# Nanobody design review: an SRPBCC family protein from Myxococcia

Target, an SRPBCC family protein from Myxococcia (possibly a single domain): MEITISENFQVSADSIWNLLRDFGGLLKWNSGSIESVTVDGEGLGAVRTIGLPGGAILQEKLEAFDDSGRSFSYSFTGKLLLPFENYLATMTVIPTEEESCKVRWESTFDPGPLSEAQAKETIEGVYRSGLSDLRKAAEG

Starting nanobody, numbered sequentially rather than by an antibody scheme: QVQLVESGGGLVQVGGSLRLSCVVSGSVDFILSVGWYRQAPGKRREMVADIQIFGGTNYAGSVKGRFTISRDNAKKTSYLQMNNVKPEDTGVYYCRLRSPDDYWGQGTQVTVSS

All structures and binding effects described here were computed, and none was measured.

## 1. P100R

The first edit replaced P100, in the binder's CDR3, with arginine. The proline's backbone had hydrogen-bonded to Q118, on a target helix.

The P100R mutant showed essentially unchanged predicted binding, so the starting design remained the parent, the best design so far. R100 kept the bond, probably because it needed only the backbone. Elsewhere, binder F30 traded target L81 and L82 for L114, while binder N58 and R98 gained hydrogen bonds to the backbones of target G125 and Q118, respectively.

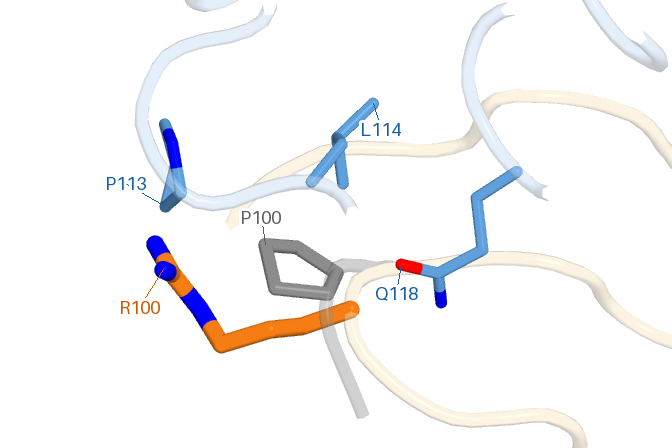
P100R near target P113, L114 and Q118, with the old side chain gray, the new one orange and target residues blue. Only one of the repeated predictions is pictured each time, with dashes for its possible hydrogen bonds; the text counts only contacts that most of the models share.

## 2. F30Y

Binder F30, in CDR1, lay against L81, L82 and P83 of a hydrophobic target loop. This edit added a hydroxyl to its ring.

On the predictions, I'd call F30Y neutral for binding, and the parent stayed. Y30 touched only P83, while binder R98 gained a hydrogen bond to target T122. That gain may have offset the reduced packing.

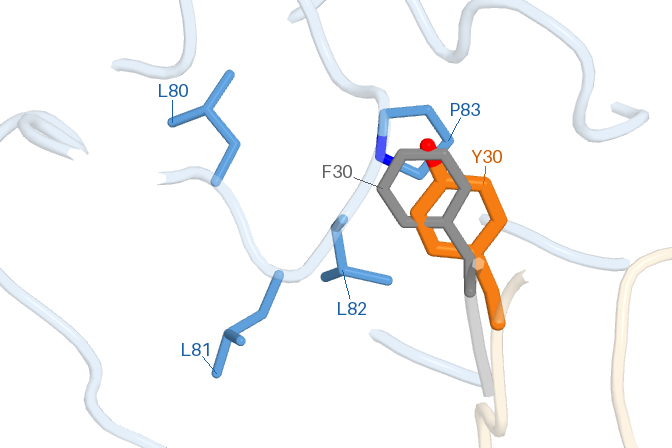
F30Y beside target L80, L81, L82 and P83.

## 3. R98W

Binder R98, in CDR3, formed a salt bridge with E121 on the target helix. Tryptophan put a bulky, uncharged ring in its place.

The binder with R98W was predicted to underperform the parent and was dropped. It could not be placed reliably on the target, leaving no new contacts to interpret. Losing the charge pair was a likely cost, though the ring's bulk may also have mattered.

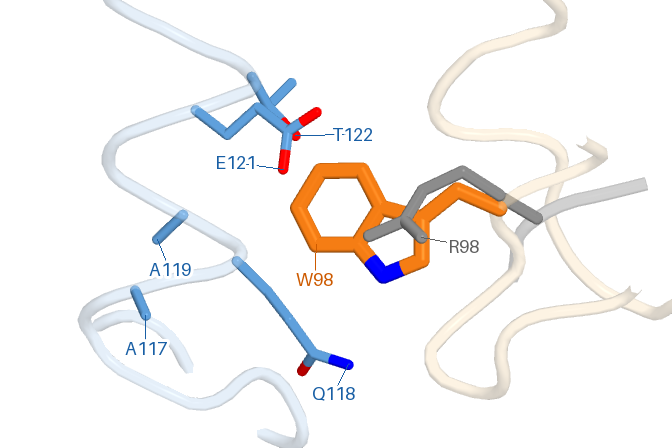
R98W near target Q118, E121 and T122.

## 4. F54E

Binder F54, in CDR2, nestled among target L52, L58, F76, L81, L82 and V126, a hydrophobic pocket built from strands, loop and helix. The edit substituted glutamate.

After F54E, the predicted affinity was lower, and the parent was kept. No trustworthy bound arrangement emerged. A carboxylate is costly to strip of water, and these nonpolar side chains probably offered nothing in return.

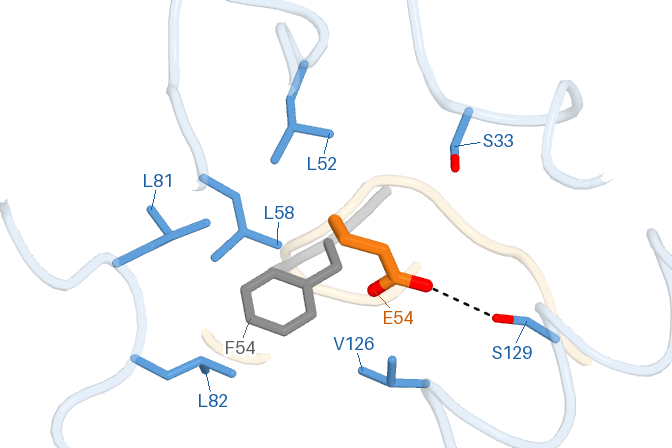
F54E among target L52, L58, L81, L82 and V126.

## 5. I53P

Binder I53, in CDR2, rested on target L81 and L82. Proline made this position smaller and more rigid.

At first pass, I53P seemed to help predicted binding, and this mutant became the parent. Binder P53 gave up L81, kept L82 and reached T122 and V126 on the target helix. Binder R98 also gained a hydrogen bond to T122. A more compact nonpolar side chain may have fitted better between the target's loop and helix.

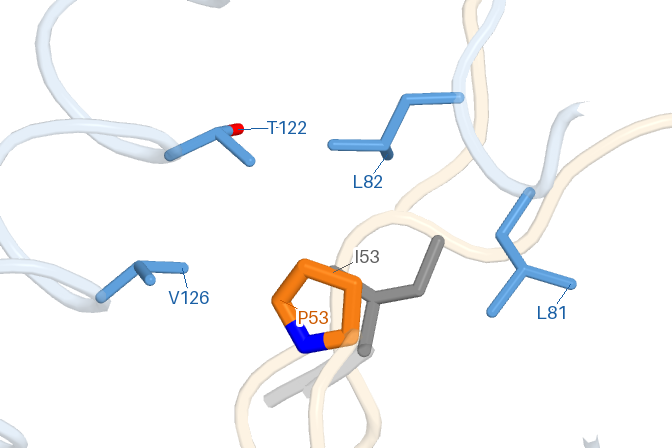
I53P with target L81, L82, T122 and V126.

## 6. S99G

In the new parent, binder S99 in CDR3 only grazed target Q118. Glycine removed its side chain.

The S99G mutant showed sharply reduced predicted binding and was discarded. Its position on the target was too uncertain to read. So faint a contact did not explain the loss, but glycine may have loosened CDR3 between R98 and P100, both of which engaged the target.

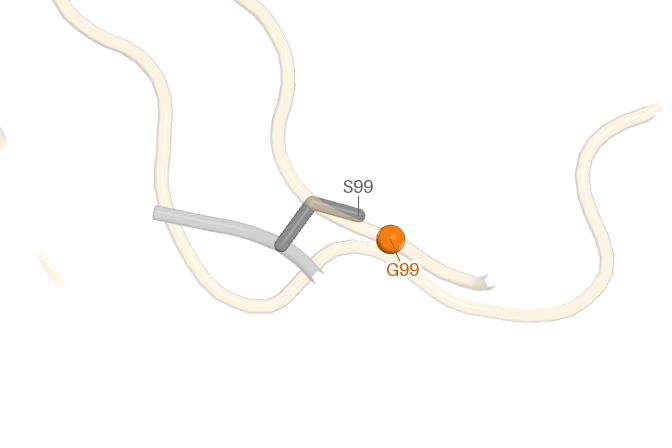
S99G, with no target residue near enough to be drawn.

## 7. F54R

Binder F54 still occupied the pocket of target L52, L58, F76, L81, L82 and V126. This edit introduced a long, positively charged arginine.

I'd call F54R a heavy loss for predicted binding, and the parent stood. The modelling did not settle on a credible complex. Together with F54E, this suggested that the pocket disfavored charge of either sign.

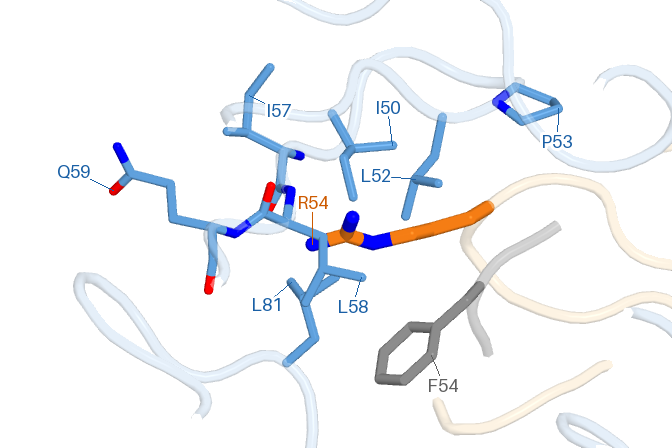
F54R laid onto the parent's pose, near target I50, L52, L58 and L81.

## 8. G56Q

Binder G56, in CDR2, made only glancing contact with target S33 and S129. Glutamine added a polar, uncharged side chain.

The binder with G56Q was predicted to outbind the parent and replaced it, carrying I53P along. Q56 lay against S129 on the helix. Packing was lost between binder Q52 and target G125, binder P53 and target V126, and binder R98 and target E121. Glutamine plausibly filled unused space at the site's polar rim, although the contacts alone did not explain a net gain.

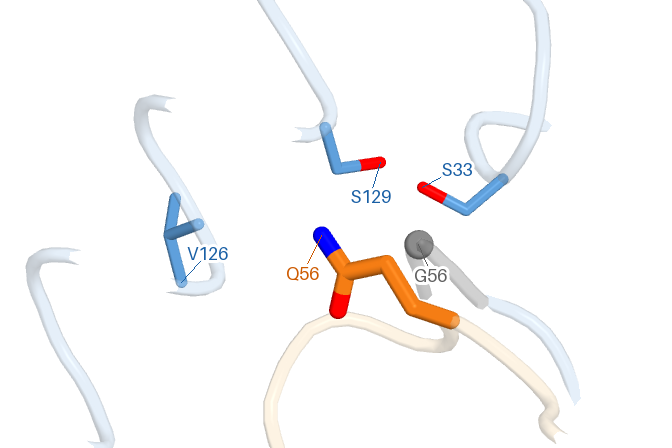
G56Q near target S33, V126 and S129.

## 9. G55S

The neighboring CDR2 glycine, binder G55, just brushed the target's S33 and P53. It was changed to serine.

After G55S, the computed affinity was lower, so glycine stayed. Yet S55 leaned on target P53 and hydrogen-bonded to its backbone. These added contacts did not account for the decline. The loop may have needed a backbone turn that glycine adopts more easily than other residues.

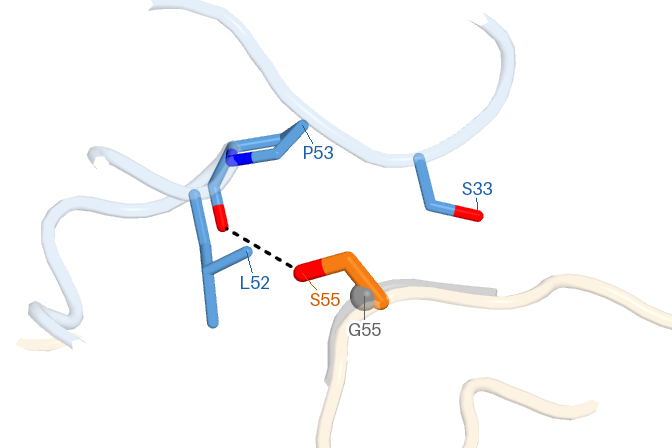
G55S beside target S33, L52 and P53.

## 10. F54I

Isoleucine kept binder position 54 hydrophobic but removed the ring that contacted target L52, L58, F76, L81, L82 and V126.

A quick look suggested that F54I hurt predicted binding, and it was not kept. I54 retained L52 and V126 and made a backbone hydrogen bond to target S33, but lost the rest of the pocket. Hydrophobicity alone was apparently insufficient without phenylalanine's reach and flat shape.

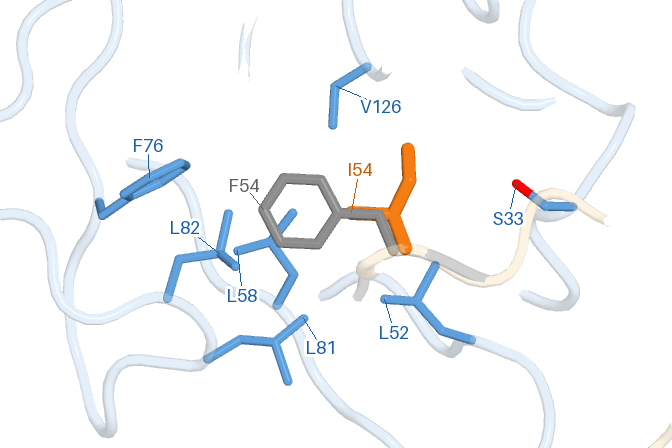
F54I with target S33, L52, L58, F76, L81, L82 and V126.

## 11. F30E

In this parent, binder F30 covered the target loop from L80 through P83. The edit exchanged its ring for glutamate.

The F30E mutant showed much weaker predicted binding and was set aside. No dependable binding geometry was found. Since tyrosine had been tolerated, the likely problem was replacing an aromatic face with a charge against leucines and proline.

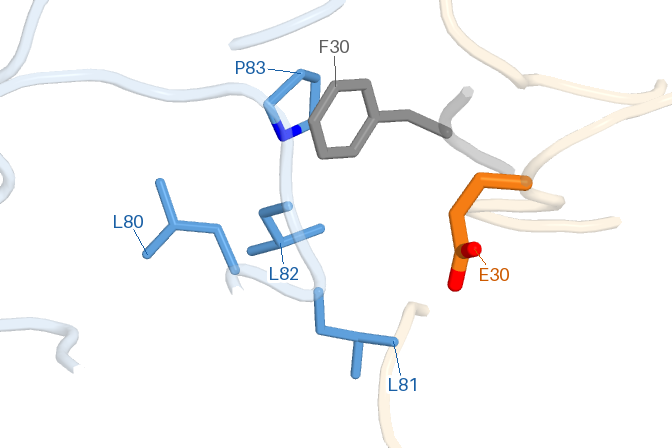
F30E beside target L80, L81, L82 and P83.

## 12. P53V

Binder P53, introduced earlier, now touched target L82 and T122. The edit replaced it with valine, a smaller branched relative of the original isoleucine.

I'd call P53V a winner for predicted binding, and it became the parent, with G56Q retained. V53 sat on target L81 and L82, as isoleucine had. Binder S99 regained a backbone hydrogen bond to target Q118, while binder F54 lost target L52. Valine may have combined proline's compactness with isoleucine's hold on the leucines.

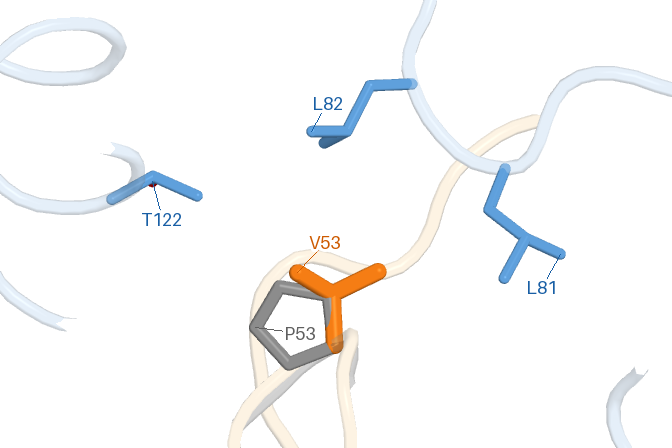
P53V with target L81, L82 and T122.

## 13. L32F

Binder L32, in CDR1, was tucked against target L114 and Q118. Phenylalanine enlarged it while keeping it nonpolar.

The binder with L32F was predicted to fall far short of the parent and was dropped. F32 kept L114 and reached target L82 and P83, but left Q118. In CDR3, binder S99 lost its bond to target Q118, and binder P100 lost contact with target L114. The ring probably disturbed the way CDR3 sat on the target.

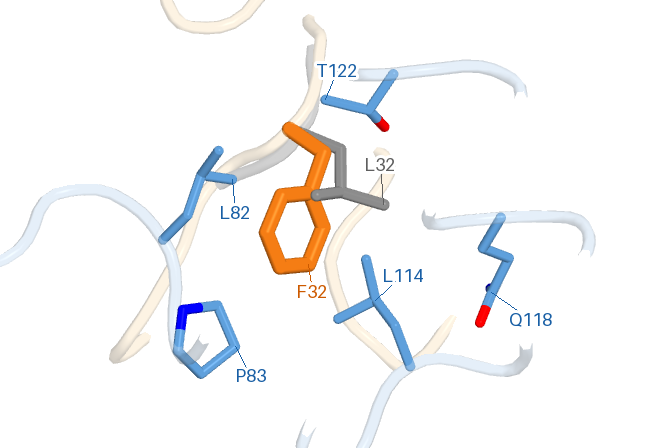
L32F among target L82, P83, L114, Q118 and T122.

## 14. L32Y

The same binder leucine, in contact with target L114 and Q118, was next changed to tyrosine.

After L32Y, the predicted affinity was lower, though by less than with phenylalanine, and leucine stayed. Y32 kept both partners, but binder F30 lost target L81 and binder P100 lost its backbone bond to target Q118. Both aromatic edits thus cost neighboring contacts, suggesting that a ring crowded this position.

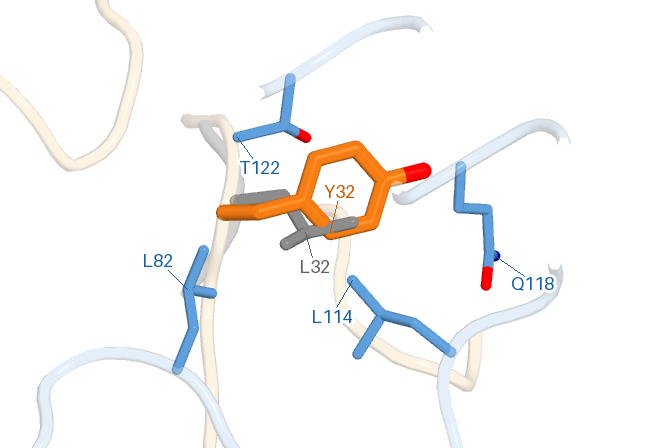
L32Y among target L82, L114, Q118 and T122.

## 15. S99T

Binder S99 now hydrogen-bonded to target Q118 through its backbone. Threonine kept the hydroxyl and added a methyl group.

On a quick pass, S99T seemed binding-neutral in the predictions, so the parent was unchanged. T99 preserved the bond, although binder L32 lost contact with Q118. Read alongside S99G, this suggested that a small side chain here mainly supported the shape of CDR3.

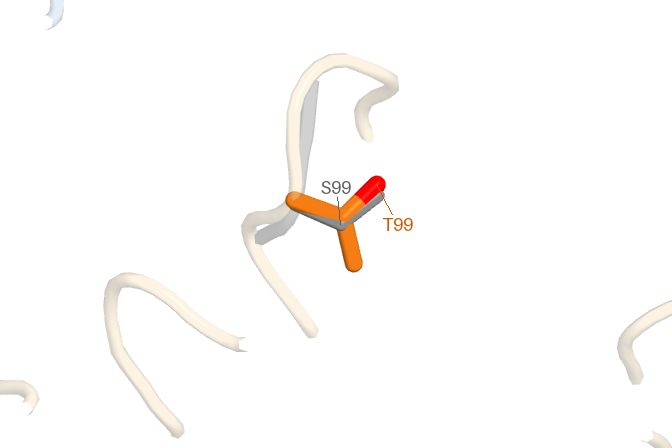
S99T, with no target residue within drawing range.

## 16. F54D

In the current parent, binder F54 contacted target L58, F76, L81, L82 and V126. The edit substituted a short, acidic aspartate.

The F54D mutant showed greatly reduced predicted binding and was not carried forward. D54 held on to V126 alone and made a backbone hydrogen bond to target S33. It likely combined the drawbacks seen earlier: a poorly filled pocket and a charge in nonpolar surroundings.

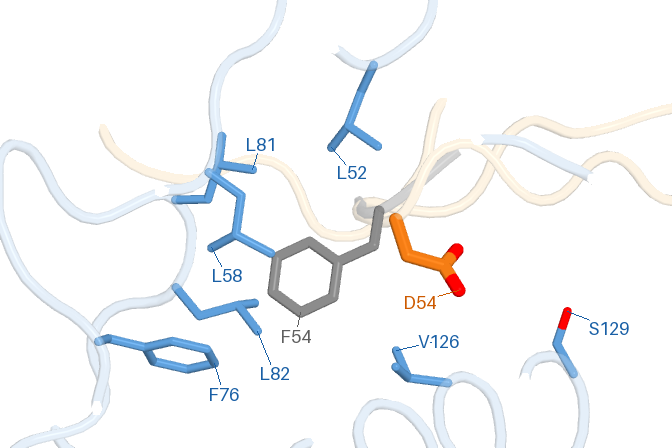
F54D with target L52, L58, F76, L81, L82 and V126.

## 17. P100F

By now, binder P100 rested on target P113 and L114 as well as bonding to Q118 through its backbone. Phenylalanine offered a larger nonpolar surface.

I'd call P100F a loser for predicted binding, and proline stayed. F100 kept all those interactions and added target P83, while binder L32 lost target Q118. The contacts gave no clear explanation, since S99T had lost that same L32 contact harmlessly. Arginine had been tolerated here in the starting design, so the ring's shape may have mattered more than the loss of proline.

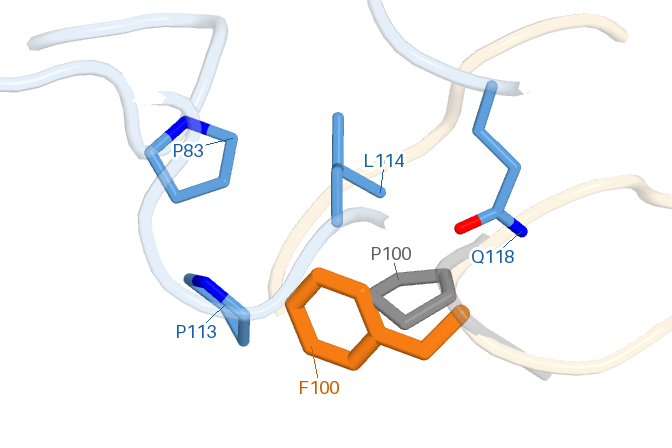
P100F near target P83, P113, L114 and Q118.

## 18. V53G

Binder V53 sat against target L81 and L82. Glycine removed the side chain entirely.

The binder with V53G was predicted to underperform the parent, which was kept. G53 scarcely reached target L52 and L81. Binder L32 picked up target L82, and binder F54 picked up target F84 and T122. However, binder S99 lost its bond to target Q118, and binder P100 came away from target P113 and L114. A compact side chain apparently suited position 53, whereas having none let the binder shift at CDR3's expense.

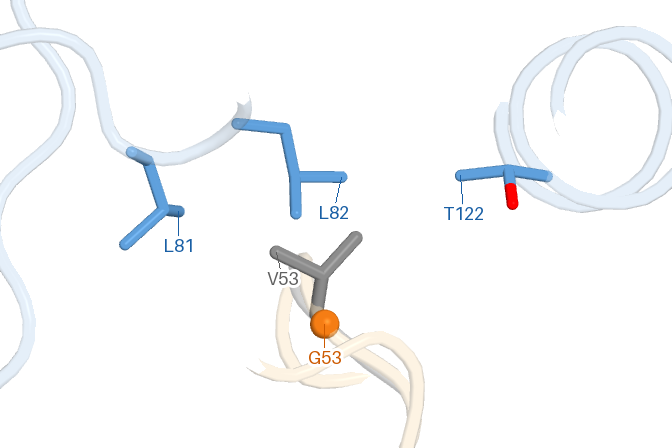
V53G with target L81, L82 and T122.

## The best design and what the target favored

The best design was mutant 12, which differed from the start by I53V and G56Q. Its predicted binding was far better than the starting design's, though confidence in the modelled interface was only moderate.

Final sequence: QVQLVESGGGLVQVGGSLRLSCVVSGSVDFILSVGWYRQAPGKRREMVADIQVFGQTNYAGSVKGRFTISRDNAKKTSYLQMNNVKPEDTGVYYCRLRSPDDYWGQGTQVTVSS

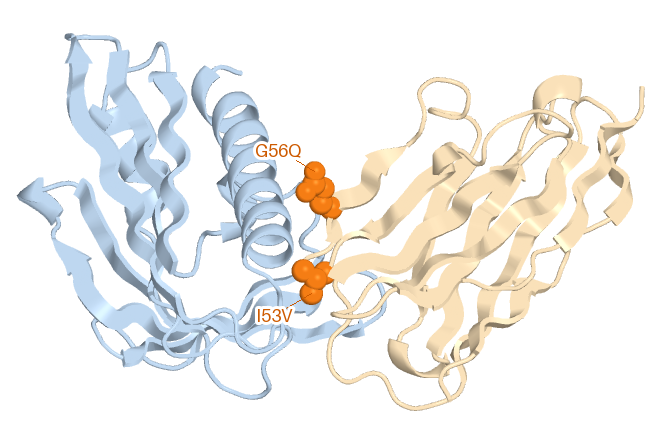
The final complex, with the target pale blue, the binder pale orange and side chains that differ from the start as orange spheres.

The predictions favored a hydrophobic core with polar contacts around it. Binder F54 filled the pocket of target L58, F76, L81, L82 and V126, and outdid every replacement tried. Beside it, position 53 did best with a compact nonpolar residue, valine, on target L81 and L82. Position 30 favored an aromatic ring over target L81 to P83, and position 32 favored leucine against target L114 and Q118.

Along the target helix, the predictions favored binder Q56 on S129 and binder R98 paired with E121. The backbones of binder positions 99 and 100 bonded to target Q118, with serine or threonine suiting 99 and proline adequate at 100. Binder framework residue N73 hydrogen-bonded to the backbone of target G54, but was never varied.

The binder edits to avoid, on these predictions, were charge or a smaller aliphatic residue at 54, an acid at 30, aromatics at 32, 98 or 100, glycine at 53 or 99, and serine in place of glycine at 55.